Interviewer: The target is a DUF7344 domain-containing protein from unclassified Halobacteriales: MSSSGESADHSTVPEEVVADLLDSRRRCHLLAQLAASDGEALVEDLVAAVGAAEQNCGPSELDESTLGEVREEVFERHVPKLTATGVVEYDSMLDRLQLETPEVASRAAEELTDSGGNEVSQKQ

The starting binder is a nanobody, numbered sequentially along its chain: QVQLQESGGGLVQPGGSLRLSCAASGSISGISMMGWYRQPPGKQREWVATIFRNGRISYADSVKGRFAISRDNAKNTVYLQMNDLKPEDTAVYYCNALVKFRISWGQGTQVTVSS

Here is the predicted structure of the unmutated complex.
Amino acid sequence: MSSSGESADHSTVPEEVVADLLDSRRRCHLLAQLAASDGEALVEDLVAAVGAAEQNCGPSELDESTLGEVREEVFERHVPKLTATGVVEYDSMLDRLQLETPEVASRAAEELTDSGGNEVSQKQ
Amino acid sequence: QVQLQESGGGLVQPGGSLRLSCAASGSISGISMMGWYRQPPGKQREWVATIFRNGRISYADSVKGRFAISRDNAKNTVYLQMNDLKPEDTAVYYCNALVKFRISWGQGTQVTVSS
Repeated sequence: MSSSGESADHSTVPEEVVADLLDSRRRCHLLAQLAASDGEALVEDLVAAVGAAEQNCGPSELDESTLGEVREEVFERHVPKLTATGVVEYDSMLDRLQLETPEVASRAAEELTDSGGNEVSQKQ
Repeated sequence: QVQLQESGGGLVQPGGSLRLSCAASGSISGISMMGWYRQPPGKQREWVATIFRNGRISYADSVKGRFAISRDNAKNTVYLQMNDLKPEDTAVYYCNALVKFRISWGQGTQVTVSS
């Protein structure tokens, strides 16, 4: 999201903020899963997908305790932080997240793997 | 693996138009989003536009109203129609794609807007 007046808080999330957002592996999973779901998904589906990715298993193999821990952290820490920075929008009526800054999610996916951004990712 | 090939760059005068293409090949099943980025001379790469598999589109503020992203699913190709080009649009334009949490990048195509 952008605003008039040349302050690009949402359209150009500051690099320091992006680095902080990507400093949580669970938050990277959340962003990557959201992007892989066409940029929008129900929170409960994301919680299951994140838990499954972390446990390297199918979502149906997760127990309720694991789902509960992921759900609690997502709602208490990650969603508020992602919405406050404008990276994600939360629709409480549909209980749905929507990705607003695809670039941040692309970087989250790269953090989870080392193959993203080949030669075009600024060899460093 | 997904391979991306950009084309359509070139030299154009201010106010002109160009259409960039990004063809995807290889293991393209499951591409969830494709996007365009650009790297102006001496600056960091910046996001331009993204199209998701479900058709949702998002643009950077600097190009809204002038650029249009579109997709031809039969050819697995994404386009960037660039109108009313300005010198500040000069950059190497890159395409990327997300497939199962992996980002693939093209090699880039140069766009130069100069009188």

Which site are we looking at?

Designer: A largely helical surface of the target, including A32 to A36 and P102 to T113, with nearby loop and strand residues such as D38, E40 and L99. The starting nanobody has no reliably predicted position on it. Every structure and outcome here is computed, not measured.

Interviewer: The first round is I103→H, in the binder's CDR3. How would it change engagement?

Designer: It weakens predicted engagement. A branched hydrocarbon becomes a polar ring, but neither version docks convincingly, so contacts can't tell us why.

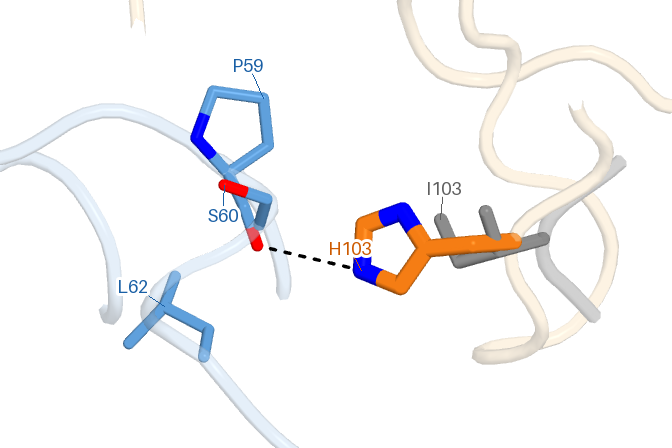
I103→H near target P59, S60 and L62, with the old side chain gray, the new one orange and target residues blue. Here and below, any dashes link polar atoms that lie close in one sampled model; some don't hold up in repeat predictions, and the text doesn't count them.

Interviewer: I need something at least as good as the current lead. Does N54→S + L98→A + F101→R + I103→E clear that bar?

Designer: No, it's predicted to fall short. CDR3 trades three hydrophobic side chains for alanine and two charges, CDR2 gains a serine, and the placement stays uncertain.

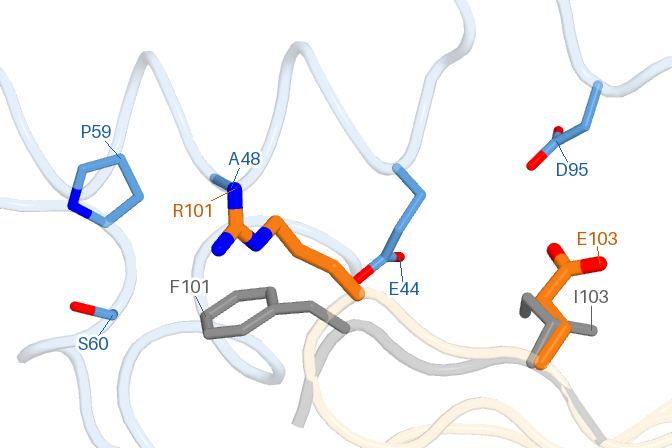
F101→R + I103→E, with target E44, A48, P59, S60 and D95.

Interviewer: Would you keep or drop F52→R, in CDR2?

Designer: Drop it; modelled binding suffers. Arginine might seem to suit such an acidic target, but it brings no dependable docking.

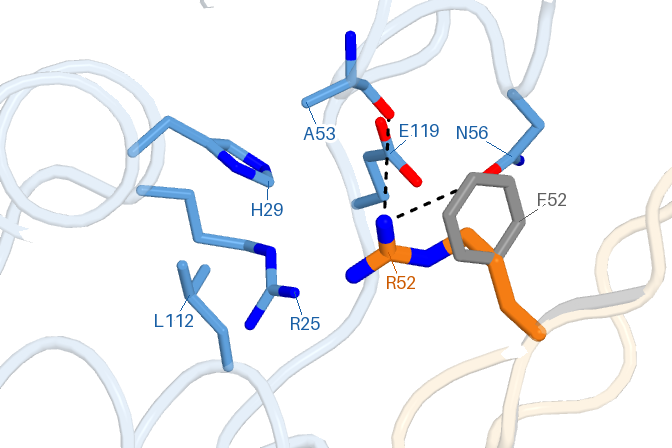
F52→R, with target R25, H29, A53 and N56.

Interviewer: Is M33→R, in CDR1, a downgrade?

Designer: Yes, a predicted downgrade. This added positive charge also leaves the nanobody without a settled position.

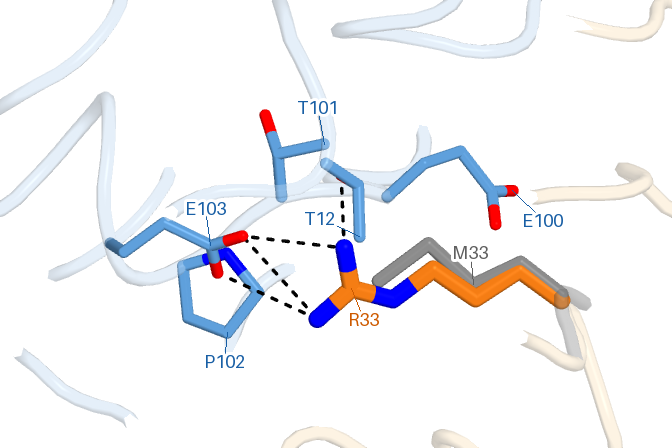
M33→R, with target T12 and E100 to E103.

Interviewer: What does S32→E, next door, do to engagement?

Designer: It's expected to weaken it. Glutamate could be repelled by an acidic surface, though without a trustworthy complex that's a guess.

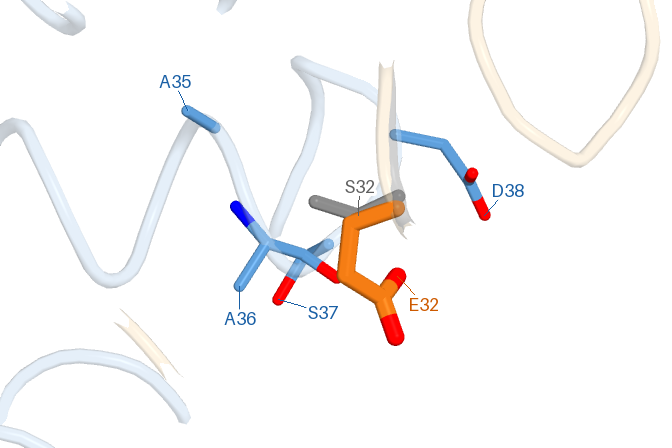
S32→E, with target A35, A36, S37 and D38.

Interviewer: Does I103→N measure up to the lead?

Designer: No, it's computed to be worse. Like histidine, asparagine makes this position polar and yields no interface I can interpret. The starting sequence remains the lead.

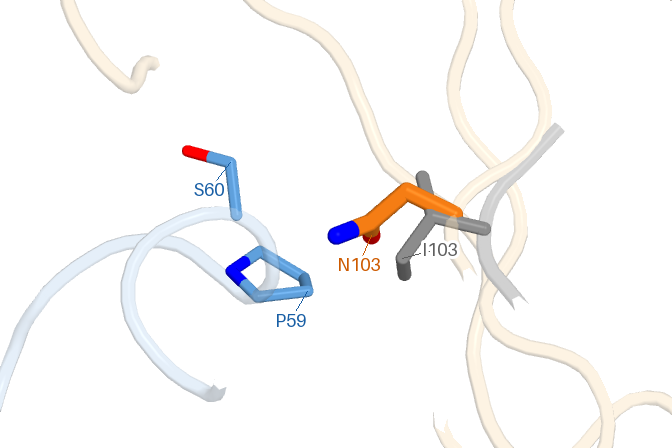
I103→N, with target P59 and S60.

Interviewer: Keep or drop F101→T, in CDR3?

Designer: Keep it; predicted binding improves greatly. The nanobody now docks convincingly, with its T101 against the target's helical A32 and Q33. I infer that a compact side chain lets the loop settle more easily there. This becomes the current lead.

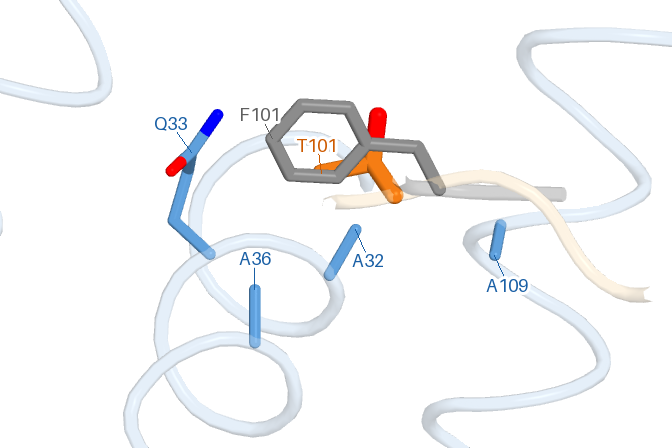
F101→T, with target A32, Q33, A36 and A109.

Interviewer: Should I count N54→L, in CDR2, as a downgrade?

Designer: Yes, a large one in the prediction. The binder's N54 hydrogen-bonds to target E40, and with leucine the whole placement becomes unreliable. Beyond losing that bond, it may be costly to put a greasy group beside a carboxylate.

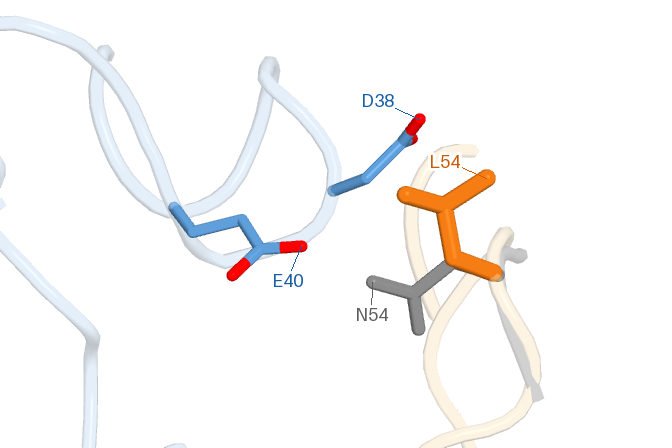
N54→L, with target D38 and E40.

Interviewer: How would S32→I + M33→Y + R56→Q + I103→Q affect engagement?

Designer: It weakens sharply in the model, and the defined docking disappears. In the lead, binder S32 hydrogen-bonds to the backbone of target A35, and binder M33 rests on that alanine. Binder R56 bonds to the backbones of target G39 and L99, while binder I103 lies against target S106 and E110. With all four altered, I can't blame any one.

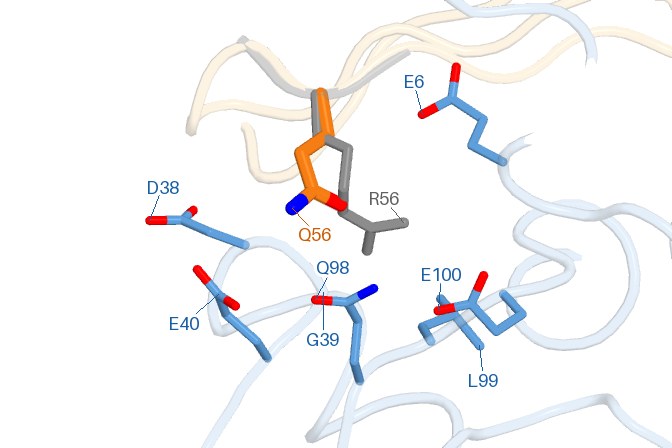
R56→Q, with target G39, Q98, L99 and E100.

Interviewer: Is T50→Q + F52→Y + R53→S + I103→S at least as good as the lead?

Designer: No, it's predicted to fall far short, with no credible docking. The lead's T50 touches target P102, its F52 sits against target D38, G39, L99 and P102, and its R53 forms a salt bridge with D38. Losing that charge or crowding the proline could hurt, as could the CDR3 change, but this round doesn't separate them.

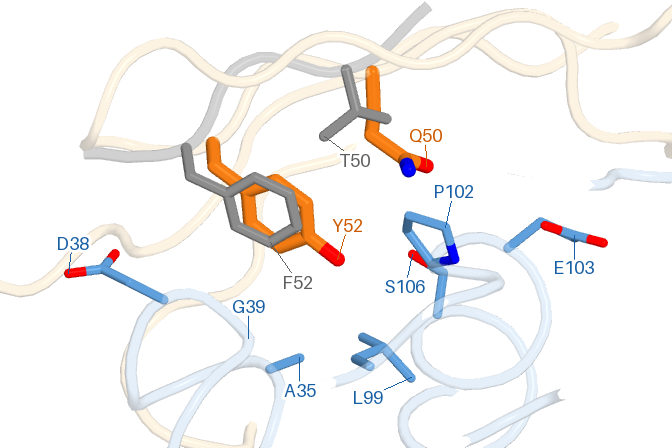
F52→Y + T50→Q, with target D38, G39, L99 and P102.

Interviewer: Would you keep K100→G, in CDR3?

Designer: Yes; modelled binding improves, and it joins the lead. Lysine and glycine both only graze target A32 and A36, so contacts don't explain the gain. Glycine may let the loop bend more comfortably.

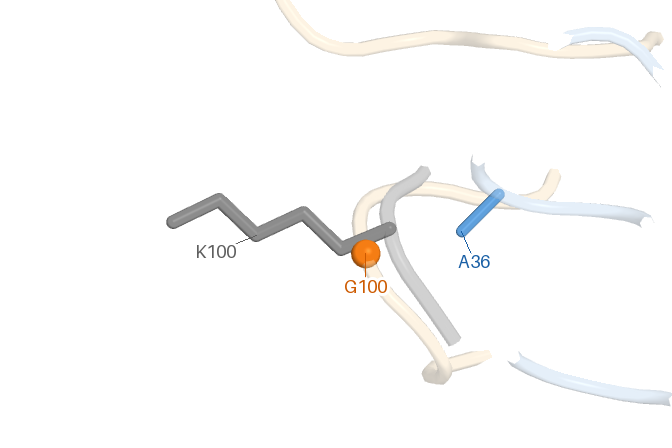
K100→G, with target A36.

Interviewer: Is I103→V a step down?

Designer: No, essentially a lateral move in the prediction. Valine, one carbon shorter, stays against target E110 but no longer reaches S106, a contact that seems dispensable here. The lead keeps isoleucine.

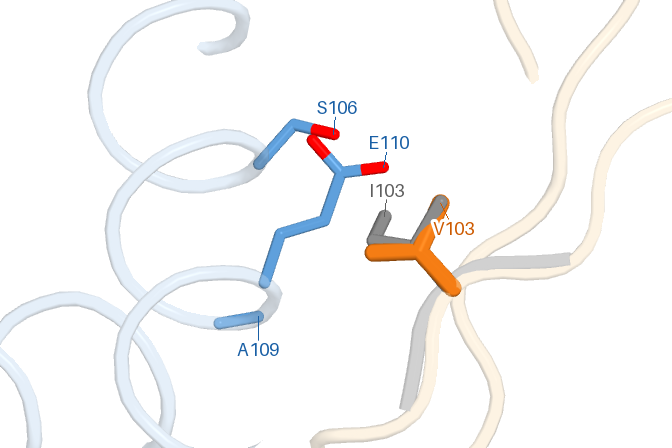
I103→V, with target S106, A109 and E110.

Interviewer: How does S32→A change engagement?

Designer: It weakens predicted engagement. Alanine still touches target A36 but lacks the hydroxyl that bonds to the backbone of target A35, which probably helps anchor CDR1. Meanwhile, binder N54 gives up its bond to target E40 and leans on D38.

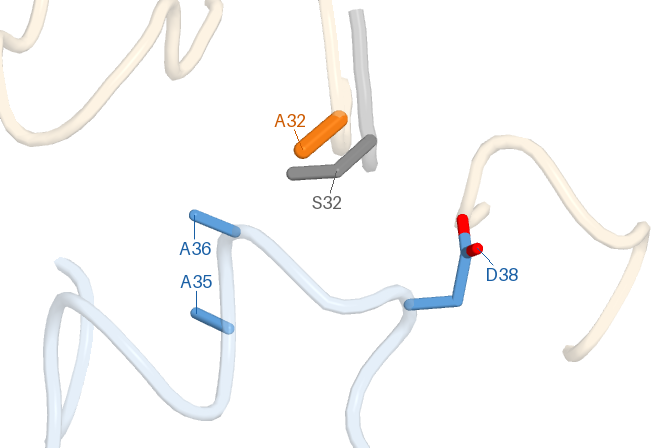
S32→A, with target A35, A36 and D38.

Interviewer: Does T50→V + S58→L + T101→M + I103→N clear the bar?

Designer: No, the model puts it far below and can't place it reliably. In the lead, binder T50 and S58 sit by target P102, binder T101 meets target A32, and binder I103 meets target S106 and E110. Longer side chains at 58 and 101 might crowd the interface, but no single mutation is isolated.

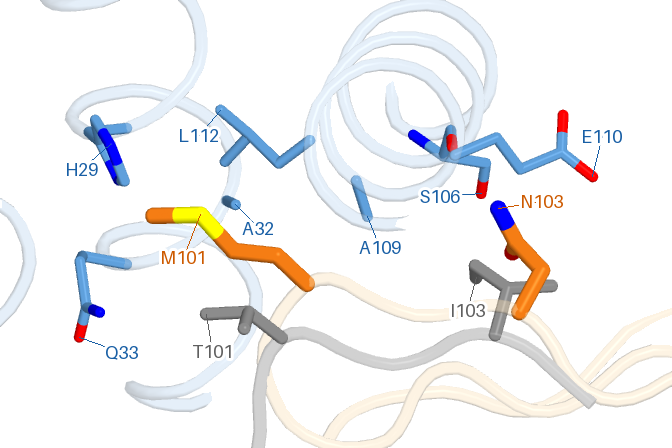
T101→M + I103→N, with target A32, Q33, S106 and E110.

Interviewer: Keep or drop S29→F + M34→V + V99→Y + I103→V?

Designer: Keep it; computed binding improves, and all four enter the lead. Binder positions 29, 34 and 99 make no consistent target contact before or after, and V103 again touches only target E110. Elsewhere, binder N96 gains a hydrogen bond to target S106, while binder N54 loses its bond to E40, so that bond isn't essential. Since I103→V alone is neutral, I suspect the others help indirectly, perhaps by shaping the loops.

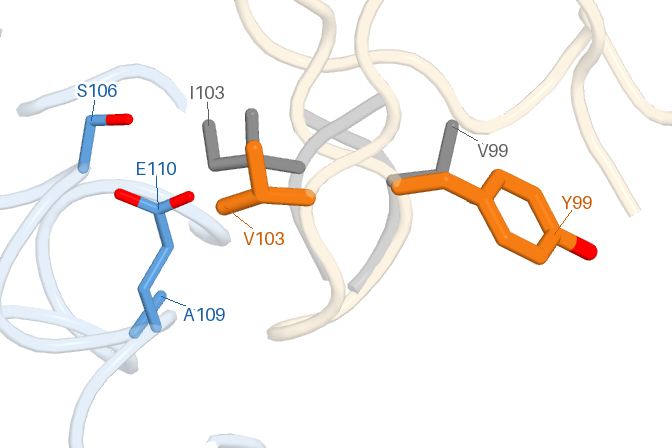
I103→V + V99→Y, with target S106, A109 and E110.

Interviewer: Is I57→T + G100→R + T101→F + V103→I a downgrade?

Designer: Yes, a predicted downgrade, despite some added contacts. Binder F101 reaches target A32, Q33 and A36, so phenylalanine can fit in this background, and binder I103 regains target S106. Position 57 stays out of steady contact, and 100 loses its light touch on target A36. Binder R53 also stops lying closely against target D38. Undoing two earlier gains, at 100 and 101, is a plausible cause, though unproven.

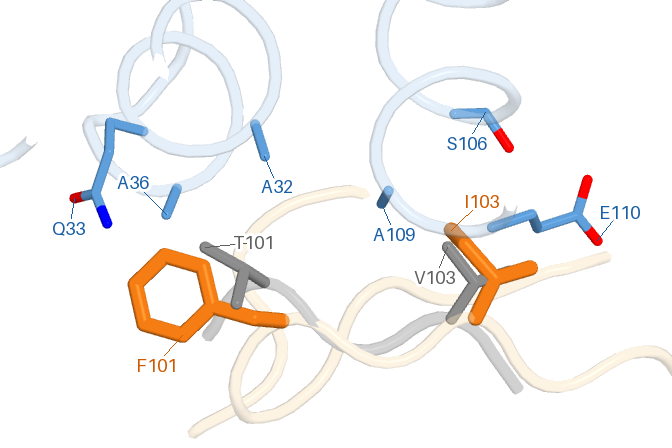
T101→F + V103→I, with target A32, Q33, A36, S106 and E110.

Interviewer: What would R53→K, in CDR2, do to engagement?

Designer: It's expected to weaken it. Arginine lies against target D38 and forms a salt bridge; lysine keeps the charge but only brushes that residue. Arginine's broad, flat guanidinium probably meets the carboxylate better. Binder N54 picks up D38 and regains its bond to target E40, without making up the loss.

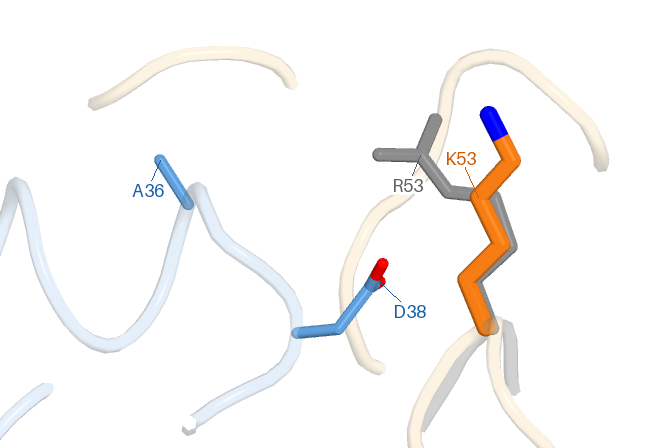
R53→K, with target A36 and D38.

Interviewer: Does R56→T, also in CDR2, match the lead?

Designer: No, it's predicted to fall far short. Arginine rests on target Q98 and hydrogen-bonds to the backbone of L99. With threonine the nanobody docks differently, and that residue instead bonds to target Q33 and touches V120. The long arginine likely helps fix the binder's orientation.

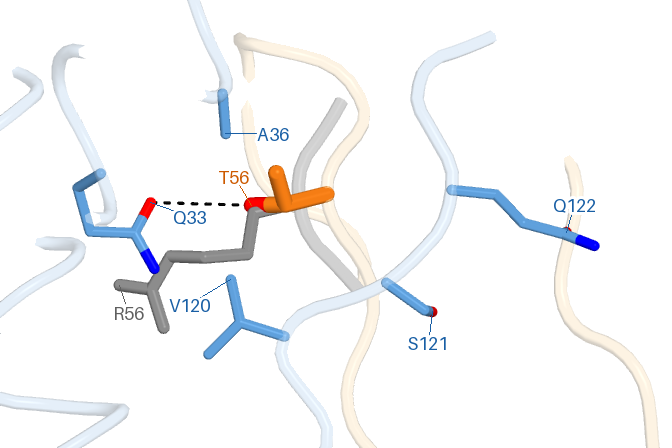
R56→T, with target Q33, A36, V120, S121 and Q122.

Interviewer: Which design comes out best overall?

Designer: The one carrying S29→F + M34→V + V99→Y + K100→G + F101→T + I103→V. It's predicted to bind far better than the start, with a confidently modelled interface.

Its sequence is: QVQLQESGGGLVQPGGSLRLSCAASGSIFGISMVGWYRQPPGKQREWVATIFRNGRISYADSVKGRFAISRDNAKNTVYLQMNDLKPEDTAVYYCNALYGTRVSWGQGTQVTVSS

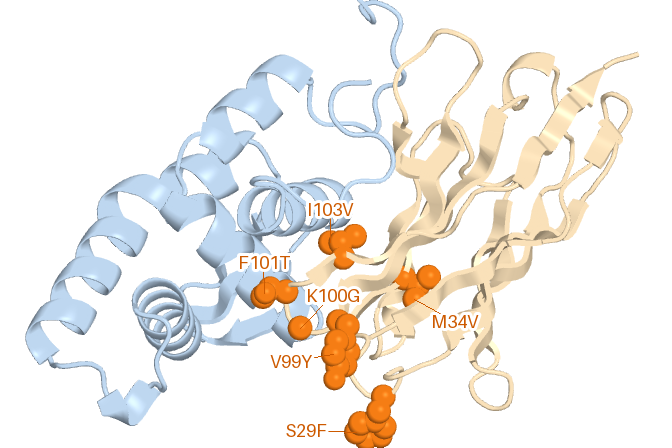
The final complex, with the target pale blue, the binder pale orange and side chains that differ from the start as orange spheres.

Interviewer: So what does this target want from a binder?

Designer: The predictions favor arginines at two places in CDR2: binder R53 to pair with target D38, and binder R56 to reach the backbone of target L99. In CDR1, they favor a small hydrogen-bond donor, S32, facing the backbone of target A35. In CDR3, they favor glycine at 100 and a compact threonine at 101, against target A32. Either valine or isoleucine serves at binder 103, beside target E110.

Target P102 is surrounded by the binder's M33, W47, T50, F52 and S58. Binder Y37 meets target E103, and binder N96 and W105 hydrogen-bond to target S106 and E110 respectively. Those roles rest mainly on modelled contacts, with little evidence from single mutations.

The predictions argue against leucine at binder 54, lysine at 53, threonine at 56 and removing the hydroxyl at 32. They also discourage adding arginine simply because the target is acidic: it appears to help where it reaches a specific partner.